# Nanobody design against a PA4642 family protein

The target is a PA4642 family protein from an unclassified Congregibacter, possibly just one domain of it: MRKDKAKVLDEQWDDERVASFLEPRPGDGENADFRLLLRAYQSMRDSDFARFLPLFCSAGRDINAVGDEGKTLLQEVSEHRYGTAYAEVLKTHGATEGAG

The starting binder is a nanobody (VHH) of 116 residues: QVQLVESGGGLVQPRGSLRLSCAASGFTSHILLLSWYRQAPGKEREMVSTILLISGSTNYSDSVKGRFTISRDNAKNTVYLHMNSLKPEDTAVYYCNAFVLDGSPWGQGTQVTVSS

Structure prediction before any mutation:
Amino acid sequence: MRKDKAKVLDEQWDDERVASFLEPRPGDGENADFRLLLRAYQSMRDSDFARFLPLFCSAGRDINAVGDEGKTLLQEVSEHRYGTAYAEVLKTHGATEGAG
Amino acid sequence: QVQLVESGGGLVQPRGSLRLSCAASGFTSHILLLSWYRQAPGKEREMVSTILLISGSTNYSDSVKGRFTISRDNAKNTVYLHMNSLKPEDTAVYYCNAFVLDGSPWGQGTQVTVSS
């Protein structure tokens, strides 16, 4: 039982789990694109996040959406100690730091 | 190995309506998202509408919100674009796209022409 559970924990997320992060929540409001992106960043390791971003963009979501503080996710991640891999993946998919 | 076939395009008068269909065949179990895109002459292909297959959640470009509706028939592996209140600006080739994390096939496209 536990050996099977541990083996599952070593695997990448399946496609449906990655795709489930595209589901908006009732409280997202006009910041929905940013909140979807932030939740994915906070929940996924960088390899799964890299699989999520093409799907996010193909669903018409804005990778450069800003949060409540007026920052894109790339701007916030660039300030994080362990954010380098995520920042690179974001840039690969069209994220910019912007002029603001 | 997913094949997409669009149909339902044609010539329509302004304020008219049209329904496009996109039938998916082949190994369809891994499709995560079905989308409609369009490309007008001299313009880049742009997203029109998407539907997330795990939940049925939809998204629309601002230019078509309130006029177009995407829907699906899971039994037939078919997605539809219901287009209402058509404008000459909607004239384009409409493409269906299936998003698979290991590839994202396109259909051949169907022409929609809204007379001016």

The site on the target comprises the helical residues Asp15, Glu16, Ala19, Ser20, Leu22, Pro54, Leu55, Ser58 and Ala59, with the loop residues Glu23, Pro24, Gly60 and Arg61. Numbering is sequential along each chain and follows no antibody scheme. All structures and outcomes here come from computational prediction, and none is an experimental measurement.

Each step changes the binder and is compared with the parent sequence, meaning the best design up to that point.

## 1. Asn59→Leu

With Asn59→Leu in CDR2, predicted affinity is much lower. The parent's asparagine hydrogen-bonds to the backbone of target Ala59, whereas the variant cannot be docked with confidence. Leucine is similar in size but has no polar group in its side chain, so the missing hydrogen bond is a likely cause. Asn59 stays.

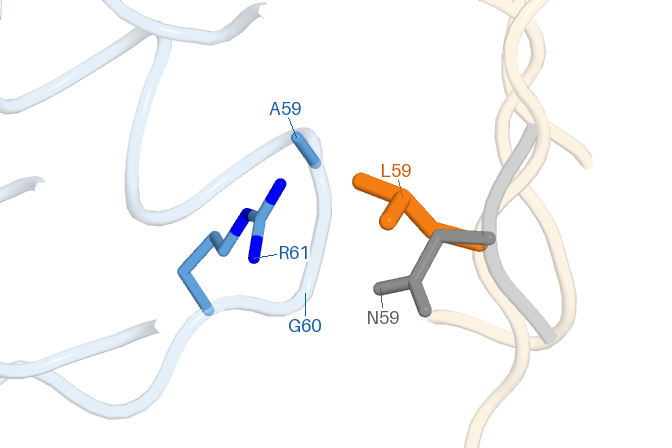
Asn59→Leu near target Ala59, Gly60 and Arg61, with the old side chain in gray, the new one in orange and target residues in blue. Only one of the repeated predictions is pictured each time, with dashes for its possible hydrogen bonds; the text follows the consensus of the predictions, so the two can differ.

## 2. Leu52→Asn

Leu52→Asn, also in CDR2, is predicted to be strongly deleterious. Leucine rests against target Leu22, and with asparagine no reliable complex emerges. In this parent sequence, the amide apparently fails to make up for the hydrophobic contact it replaces. The change is dropped.

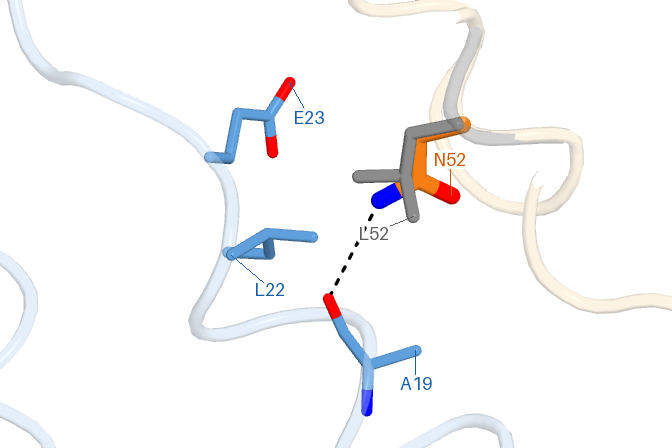
Leu52→Asn beside target Ala19, Leu22 and Glu23.

## 3. Phe99→Val

The Phe99→Val variant is expected to be a far weaker binder. In CDR3, the phenylalanine ring lies across target Pro54, Leu55 and Ser58. Valine is hydrophobic too, but probably too short to cover that surface, and the binding mode becomes uncertain. Phe99 remains.

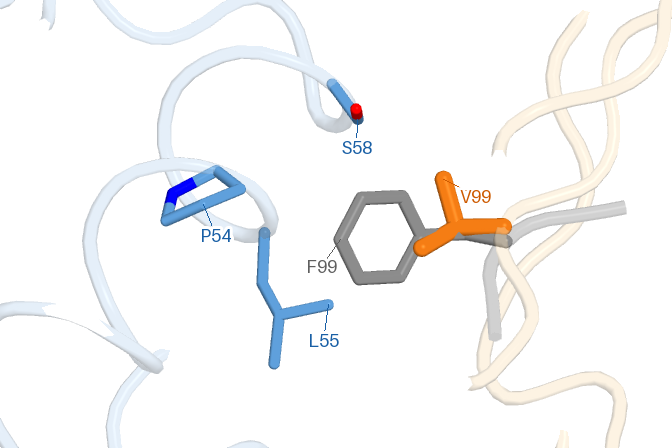
Phe99→Val with target Pro54, Leu55 and Ser58.

## 4. Leu101→Gly

Leu101→Gly in CDR3 is predicted to be beneficial. Leucine sits against target Asp15 and Arg51, while glycine makes no persistent contact. No new interaction explains the gain. A hydrophobic side chain may be a poor partner for those charged residues, or glycine may let the loop relax. This variant becomes the parent sequence.

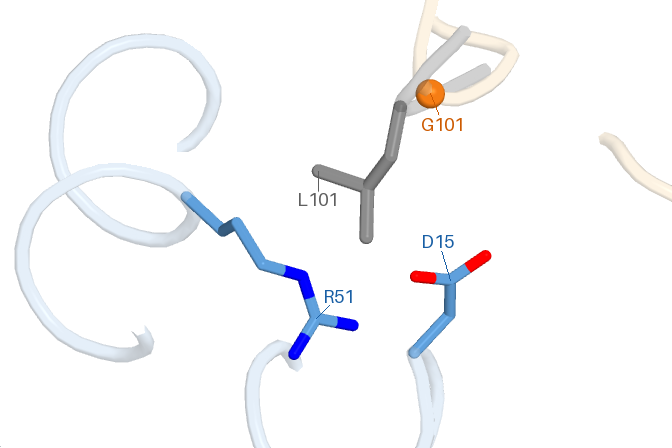
Leu101→Gly near target Asp15 and Arg51.

## 5. Leu32→Pro

Leu32→Pro is expected to hurt badly. This CDR1 leucine contacts target Asp15 and Leu55 in the starting model, and the proline variant has no dependable placement. Proline shortens the side chain and constrains the backbone, either of which could upset the fit. The leucine is kept.

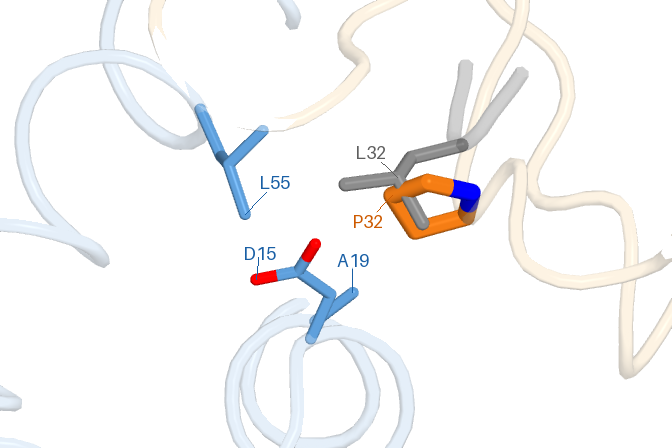
Leu32→Pro with target Asp15, Ala19 and Leu55.

## 6. Leu33→Phe

Leu33→Phe is far inferior by the score. The CDR1 leucine nestles against target Leu55, Ser58 and Ala59, but with phenylalanine the model finds no convincing complex. Both residues are hydrophobic, which suggests that shape matters here and the rigid ring fits poorly. Leu33 stays.

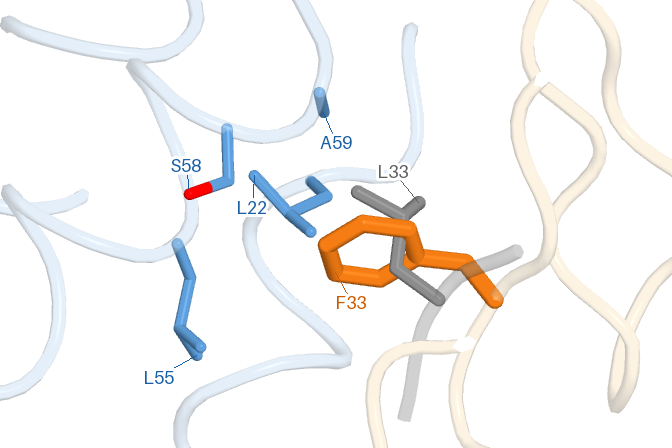
Leu33→Phe among target Leu22, Leu55, Ser58 and Ala59.

## 7. Ser55→Gly

Ser55→Gly in CDR2 is predicted to be neutral. Serine hydrogen-bonds to target Glu23, which glycine only grazes, and the binder's Ile54 also loses contact with target Ser20. The serine's bond therefore seems dispensable, or else added flexibility offsets its loss. The parent sequence is unchanged.

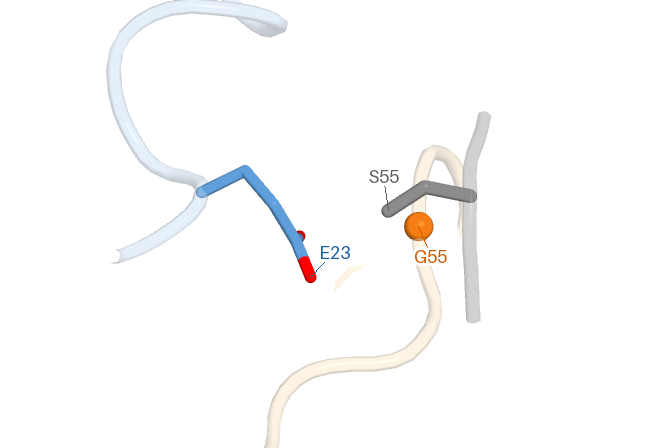
Ser55→Gly next to target Glu23.

## 8. Ser55→Asp

For Ser55→Asp, predicted affinity is sharply lower. A hydroxyl that bonds to target Glu23 gives way to a carboxylate, and the complex is no longer modelled with confidence. Since glycine is tolerated here, repulsion between two negative charges is a likelier cause than the lost bond. The change is discarded.

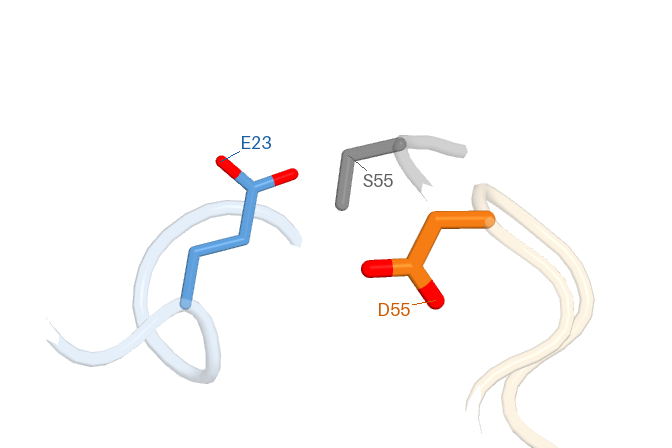
Ser55→Asp next to target Glu23.

## 9. His30→Pro + Leu34→Met + Leu52→Asn + Ile54→Val

Together, these four changes are expected to give a stronger binder, and all are carried forward. In CDR1, Pro30 meets target Glu16 where histidine had no stable contact, while position 34 has none before or after. In CDR2, Asn52 trades packing against target Leu22 for hydrogen bonds to the backbone of target Ala19 and Leu22. Val54 keeps isoleucine's contacts with target Glu16 and Ser20 and adds target Ala19.

Neighbors adjust too. The binder's Leu32 reaches target Ala19, and its Ser55 and Ser57 lose their hydrogen bonds to target Glu23. Ser55 leans on that glutamate instead, and Ser57 bonds to the backbone of target Leu22.

No single change can take the credit. Leu52→Asn alone is strongly deleterious in the step 2 prediction, so its effect appears to depend on its surroundings, perhaps on how closely the loop can approach the target backbone.

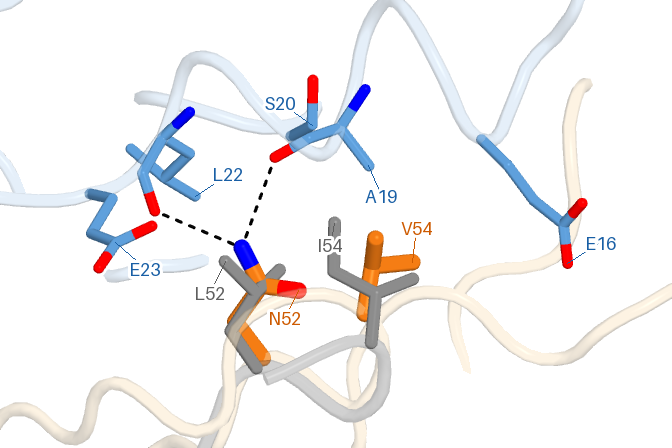
Ile54→Val and Leu52→Asn with target Glu16, Ala19, Ser20, Leu22 and Glu23.

## 10. Leu33→Ala + Asn52→Tyr + Thr58→Leu + Gly101→Asn

This set is predicted to be highly deleterious and is not kept. It trims Leu33 back from target Leu55, Ser58 and Ala59, and puts a bulky ring where Asn52 bonds to the target backbone. The binder's Thr58 and Gly101 only brush target Arg61 and Asp15, respectively. No trustworthy complex results, plausibly because of the first two changes, though neither is isolated.

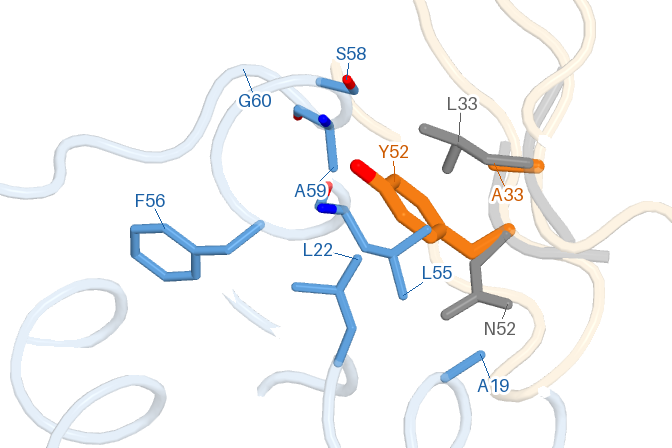
Asn52→Tyr and Leu33→Ala, laid onto the parent's pose, near target Ala19, Leu22, Leu55, Ser58 and Ala59.

## 11. Val54→Ser

Val54→Ser is expected to bind much more weakly. Valine covers target Glu16, Ala19 and Ser20, whereas serine holds no lasting contact. Although two of those partners are polar, this stretch of helix seems to reward nonpolar bulk, which isoleucine also supplies, over a small hydroxyl group. Val54 is retained.

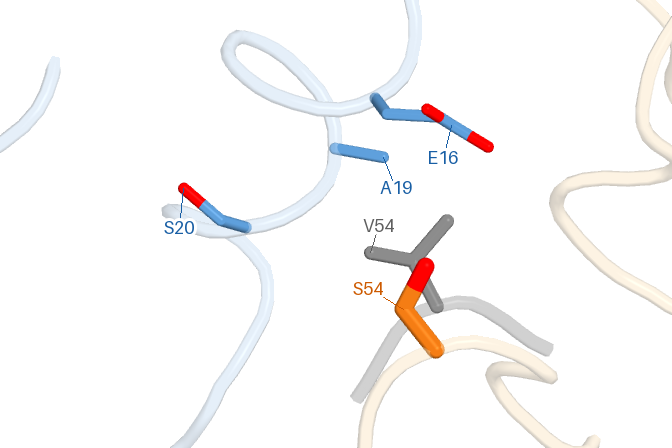
Val54→Ser facing target Glu16, Ala19 and Ser20.

## 12. Ser55→Gly

On the current parent sequence, Ser55→Gly gives higher predicted affinity and is adopted. In the parent model, serine bonds to the backbone of target Leu22 and lies against target Glu23. Glycine hardly contacts that glutamate, but its neighbors rearrange. The binder's Asn52 now packs against target Leu22 and hydrogen-bonds to target Glu23, as does the backbone of the binder's Ser57. Both give up their bonds to the target Leu22 backbone, and the binder's Asn59 loses contact with target Arg61.

Glycine may free CDR2 to settle around target Glu23. The neutral prediction in step 7 could reflect the absence of Asn52 to exploit that freedom, though other positions differ too.

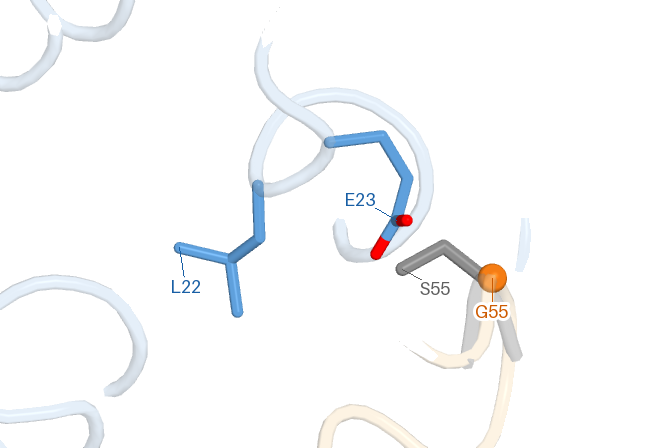
Ser55→Gly with target Leu22 and Glu23.

## 13. Pro30→His + Leu33→Trp + Thr50→Trp + Gly55→Asn

Predicted affinity falls steeply with this combination. In the parent, Pro30 contacts target Glu16 and Gly55 skims target Glu23. Leu33 and the CDR2 residue Thr50 both touch target Ala59, with the threonine also bonding to its backbone. Two tryptophans probably overcrowd that spot, but any of the four changes could contribute to the unresolved binding mode. None is kept.

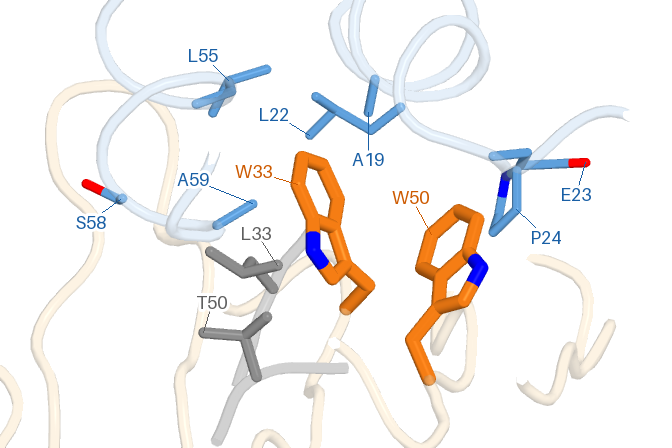
Leu33→Trp and Thr50→Trp amid target Ala19, Leu22, Glu23, Leu55, Ser58 and Ala59.

## 14. Leu32→Tyr + Leu33→Thr + Asn52→Gly + Val54→Thr

These changes are expected to hurt severely, so the parent sequence stands. Leu32 and Val54 normally cover the target helix around Glu16 and Ala19, and Leu33 covers the one around Leu55. All three gain a hydroxyl, while Gly52 lacks the amide that bonds to target Ala19 and Glu23. The variant cannot be placed reliably, and the individual effects cannot be separated.

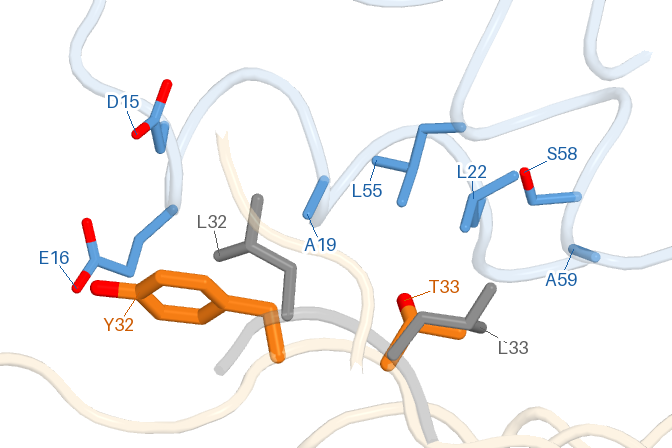
Leu32→Tyr and Leu33→Thr, superimposed on the parent's pose, near target Asp15, Glu16, Ala19, Leu55, Ser58 and Ala59.

## 15. Phe99→Ser

Phe99→Ser is markedly inferior by the score and is set aside. Without the ring against target Pro54, Leu55 and Ser58, the prediction settles on no clear arrangement. Valine and serine differ in polarity yet fare alike, which points to a need for a large side chain here.

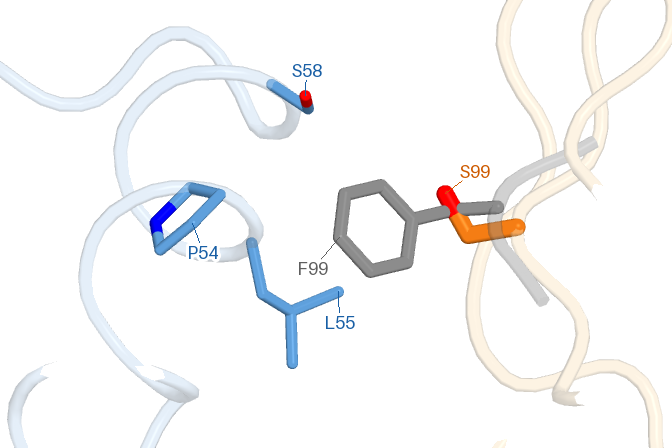
Phe99→Ser, laid onto the parent's pose, beside target Pro54, Leu55 and Ser58.

## 16. Ser35→Tyr + Asn52→His + Gly56→Ser + Ser57→Asn

This variant is expected to be a much weaker binder and is not carried forward. In the parent, Asn52 and Ser57 hydrogen-bond to target Glu23, Gly56 grazes it, and Ser35 in CDR1 lightly touches target Ser58. Every replacement is larger, and the docking becomes unreliable. Crowding or a disrupted network around the glutamate could be responsible.

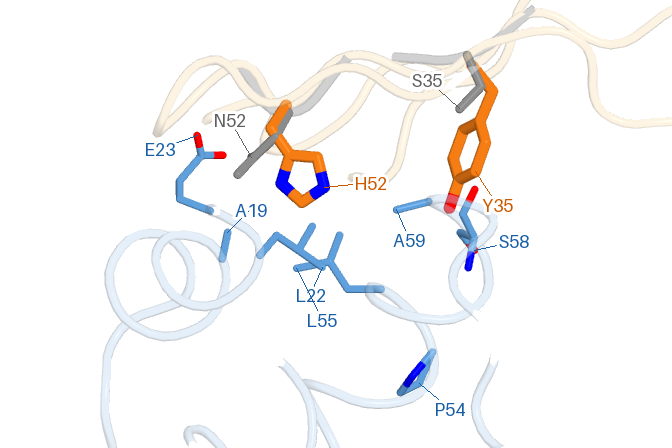
Asn52→His and Ser35→Tyr, overlaid on the parent's pose, near target Ala19, Leu22, Glu23, Leu55 and Ser58.

## 17. Gly56→Asp

Gly56→Asp in CDR2 is predicted to be very deleterious. Glycine makes only marginal contact with target Glu23, yet aspartate leaves no credible complex. Charge repulsion would echo step 8, although the turn may also need a backbone shape that glycine adopts most easily. Gly56 stays.

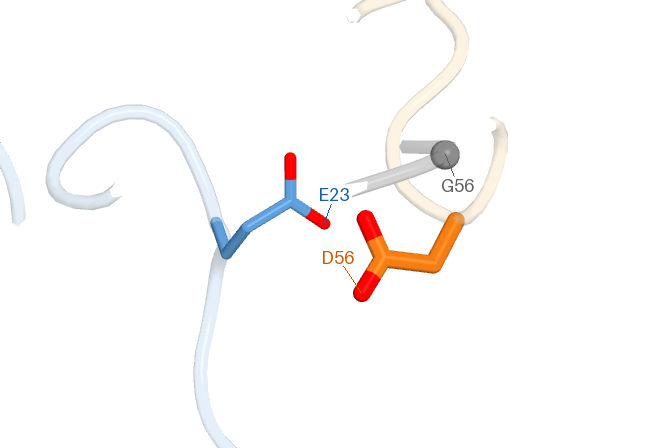
Gly56→Asp, laid onto the parent's pose, near target Glu23.

## 18. Leu33→Pro

With Leu33→Pro, predicted affinity is far lower. Leucine's contacts with target Leu55, Ser58 and Ala59 give way to an uncertain binding mode. Proline probably cannot fill the same space and may distort CDR1. Alongside the phenylalanine result, this suggests a close fit for leucine, which is kept.

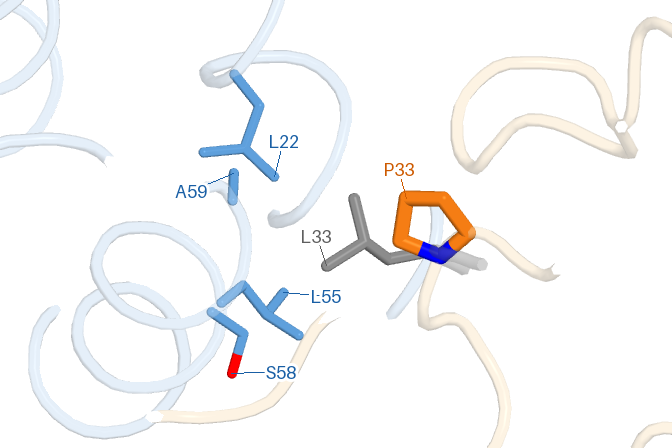
Leu33→Pro among target Leu22, Leu55, Ser58 and Ala59.

## 19. Val54→Phe + Gly55→Thr + Phe99→Tyr + Gly101→Leu

This group is expected to hurt greatly and is dropped. It enlarges Val54 against target Glu16, Ala19 and Ser20, and adds a hydroxyl to the ring lying on target Pro54, Leu55 and Ser58. It also replaces the glycines at the fringe of target Glu23 and Asp15. No well-defined complex is found. Losing the glycines may contribute, given steps 4 and 12, but tyrosine cannot be judged separately.

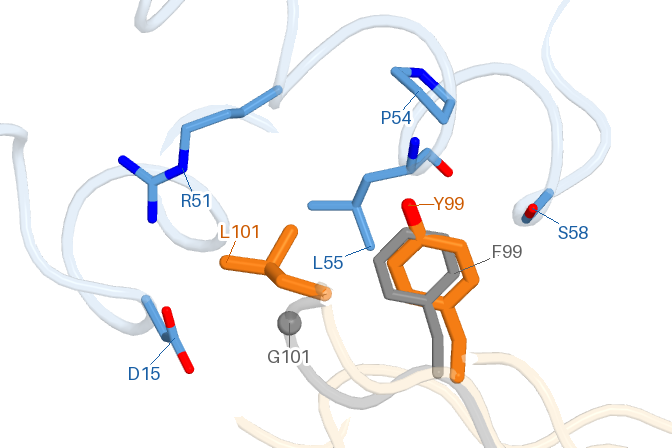
Phe99→Tyr and Gly101→Leu with target Asp15, Arg51, Pro54, Leu55 and Ser58.

## The resulting design

The best design comes from step 12: QVQLVESGGGLVQPRGSLRLSCAASGFTSPILLMSWYRQAPGKEREMVSTINLVGGSTNYSDSVKGRFTISRDNAKNTVYLHMNSLKPEDTAVYYCNAFVGDGSPWGQGTQVTVSS

It differs from the start by His30→Pro + Leu34→Met + Leu52→Asn + Ile54→Val + Ser55→Gly + Leu101→Gly. Its predicted affinity is much higher, and its interface is modelled with confidence.

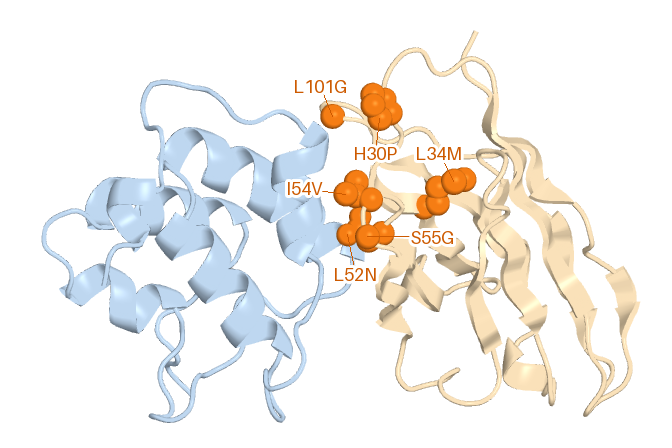
The final complex, with the target in pale blue, the binder in pale orange and side chains that differ from the start as orange spheres.

## What this target wants from a binder

The predictions favor well-fitted nonpolar side chains on two helical surfaces. The binder's Leu33 and Phe99 together cover target Pro54, Leu55, Ser58 and Ala59. Its Leu32 and Val54 cover target Asp15, Glu16, Ala19 and Ser20, with Pro30 also touching target Glu16.

They also favor compact hydrogen-bonding residues in CDR2. The binder's Thr50 and Asn59 bond to the backbone of target Ala59, and Asn59 also to that of target Gly60. Its Asn52 and Ser57 engage target Glu23, with Asn52 also reaching target Ala19 and Leu22. Asn52 is favored only in the company of the other step 9 changes. Glycine suits binder positions 55, 56 and 101, at the margins of the interface.

On the binder, the predictions argue against aspartate near target Glu23, proline at 32 or 33, phenylalanine at 33, small side chains at 99, serine at 54 and leucine at 59. Because the same change can score differently as CDR2 is remodelled, that loop is best evaluated as a unit.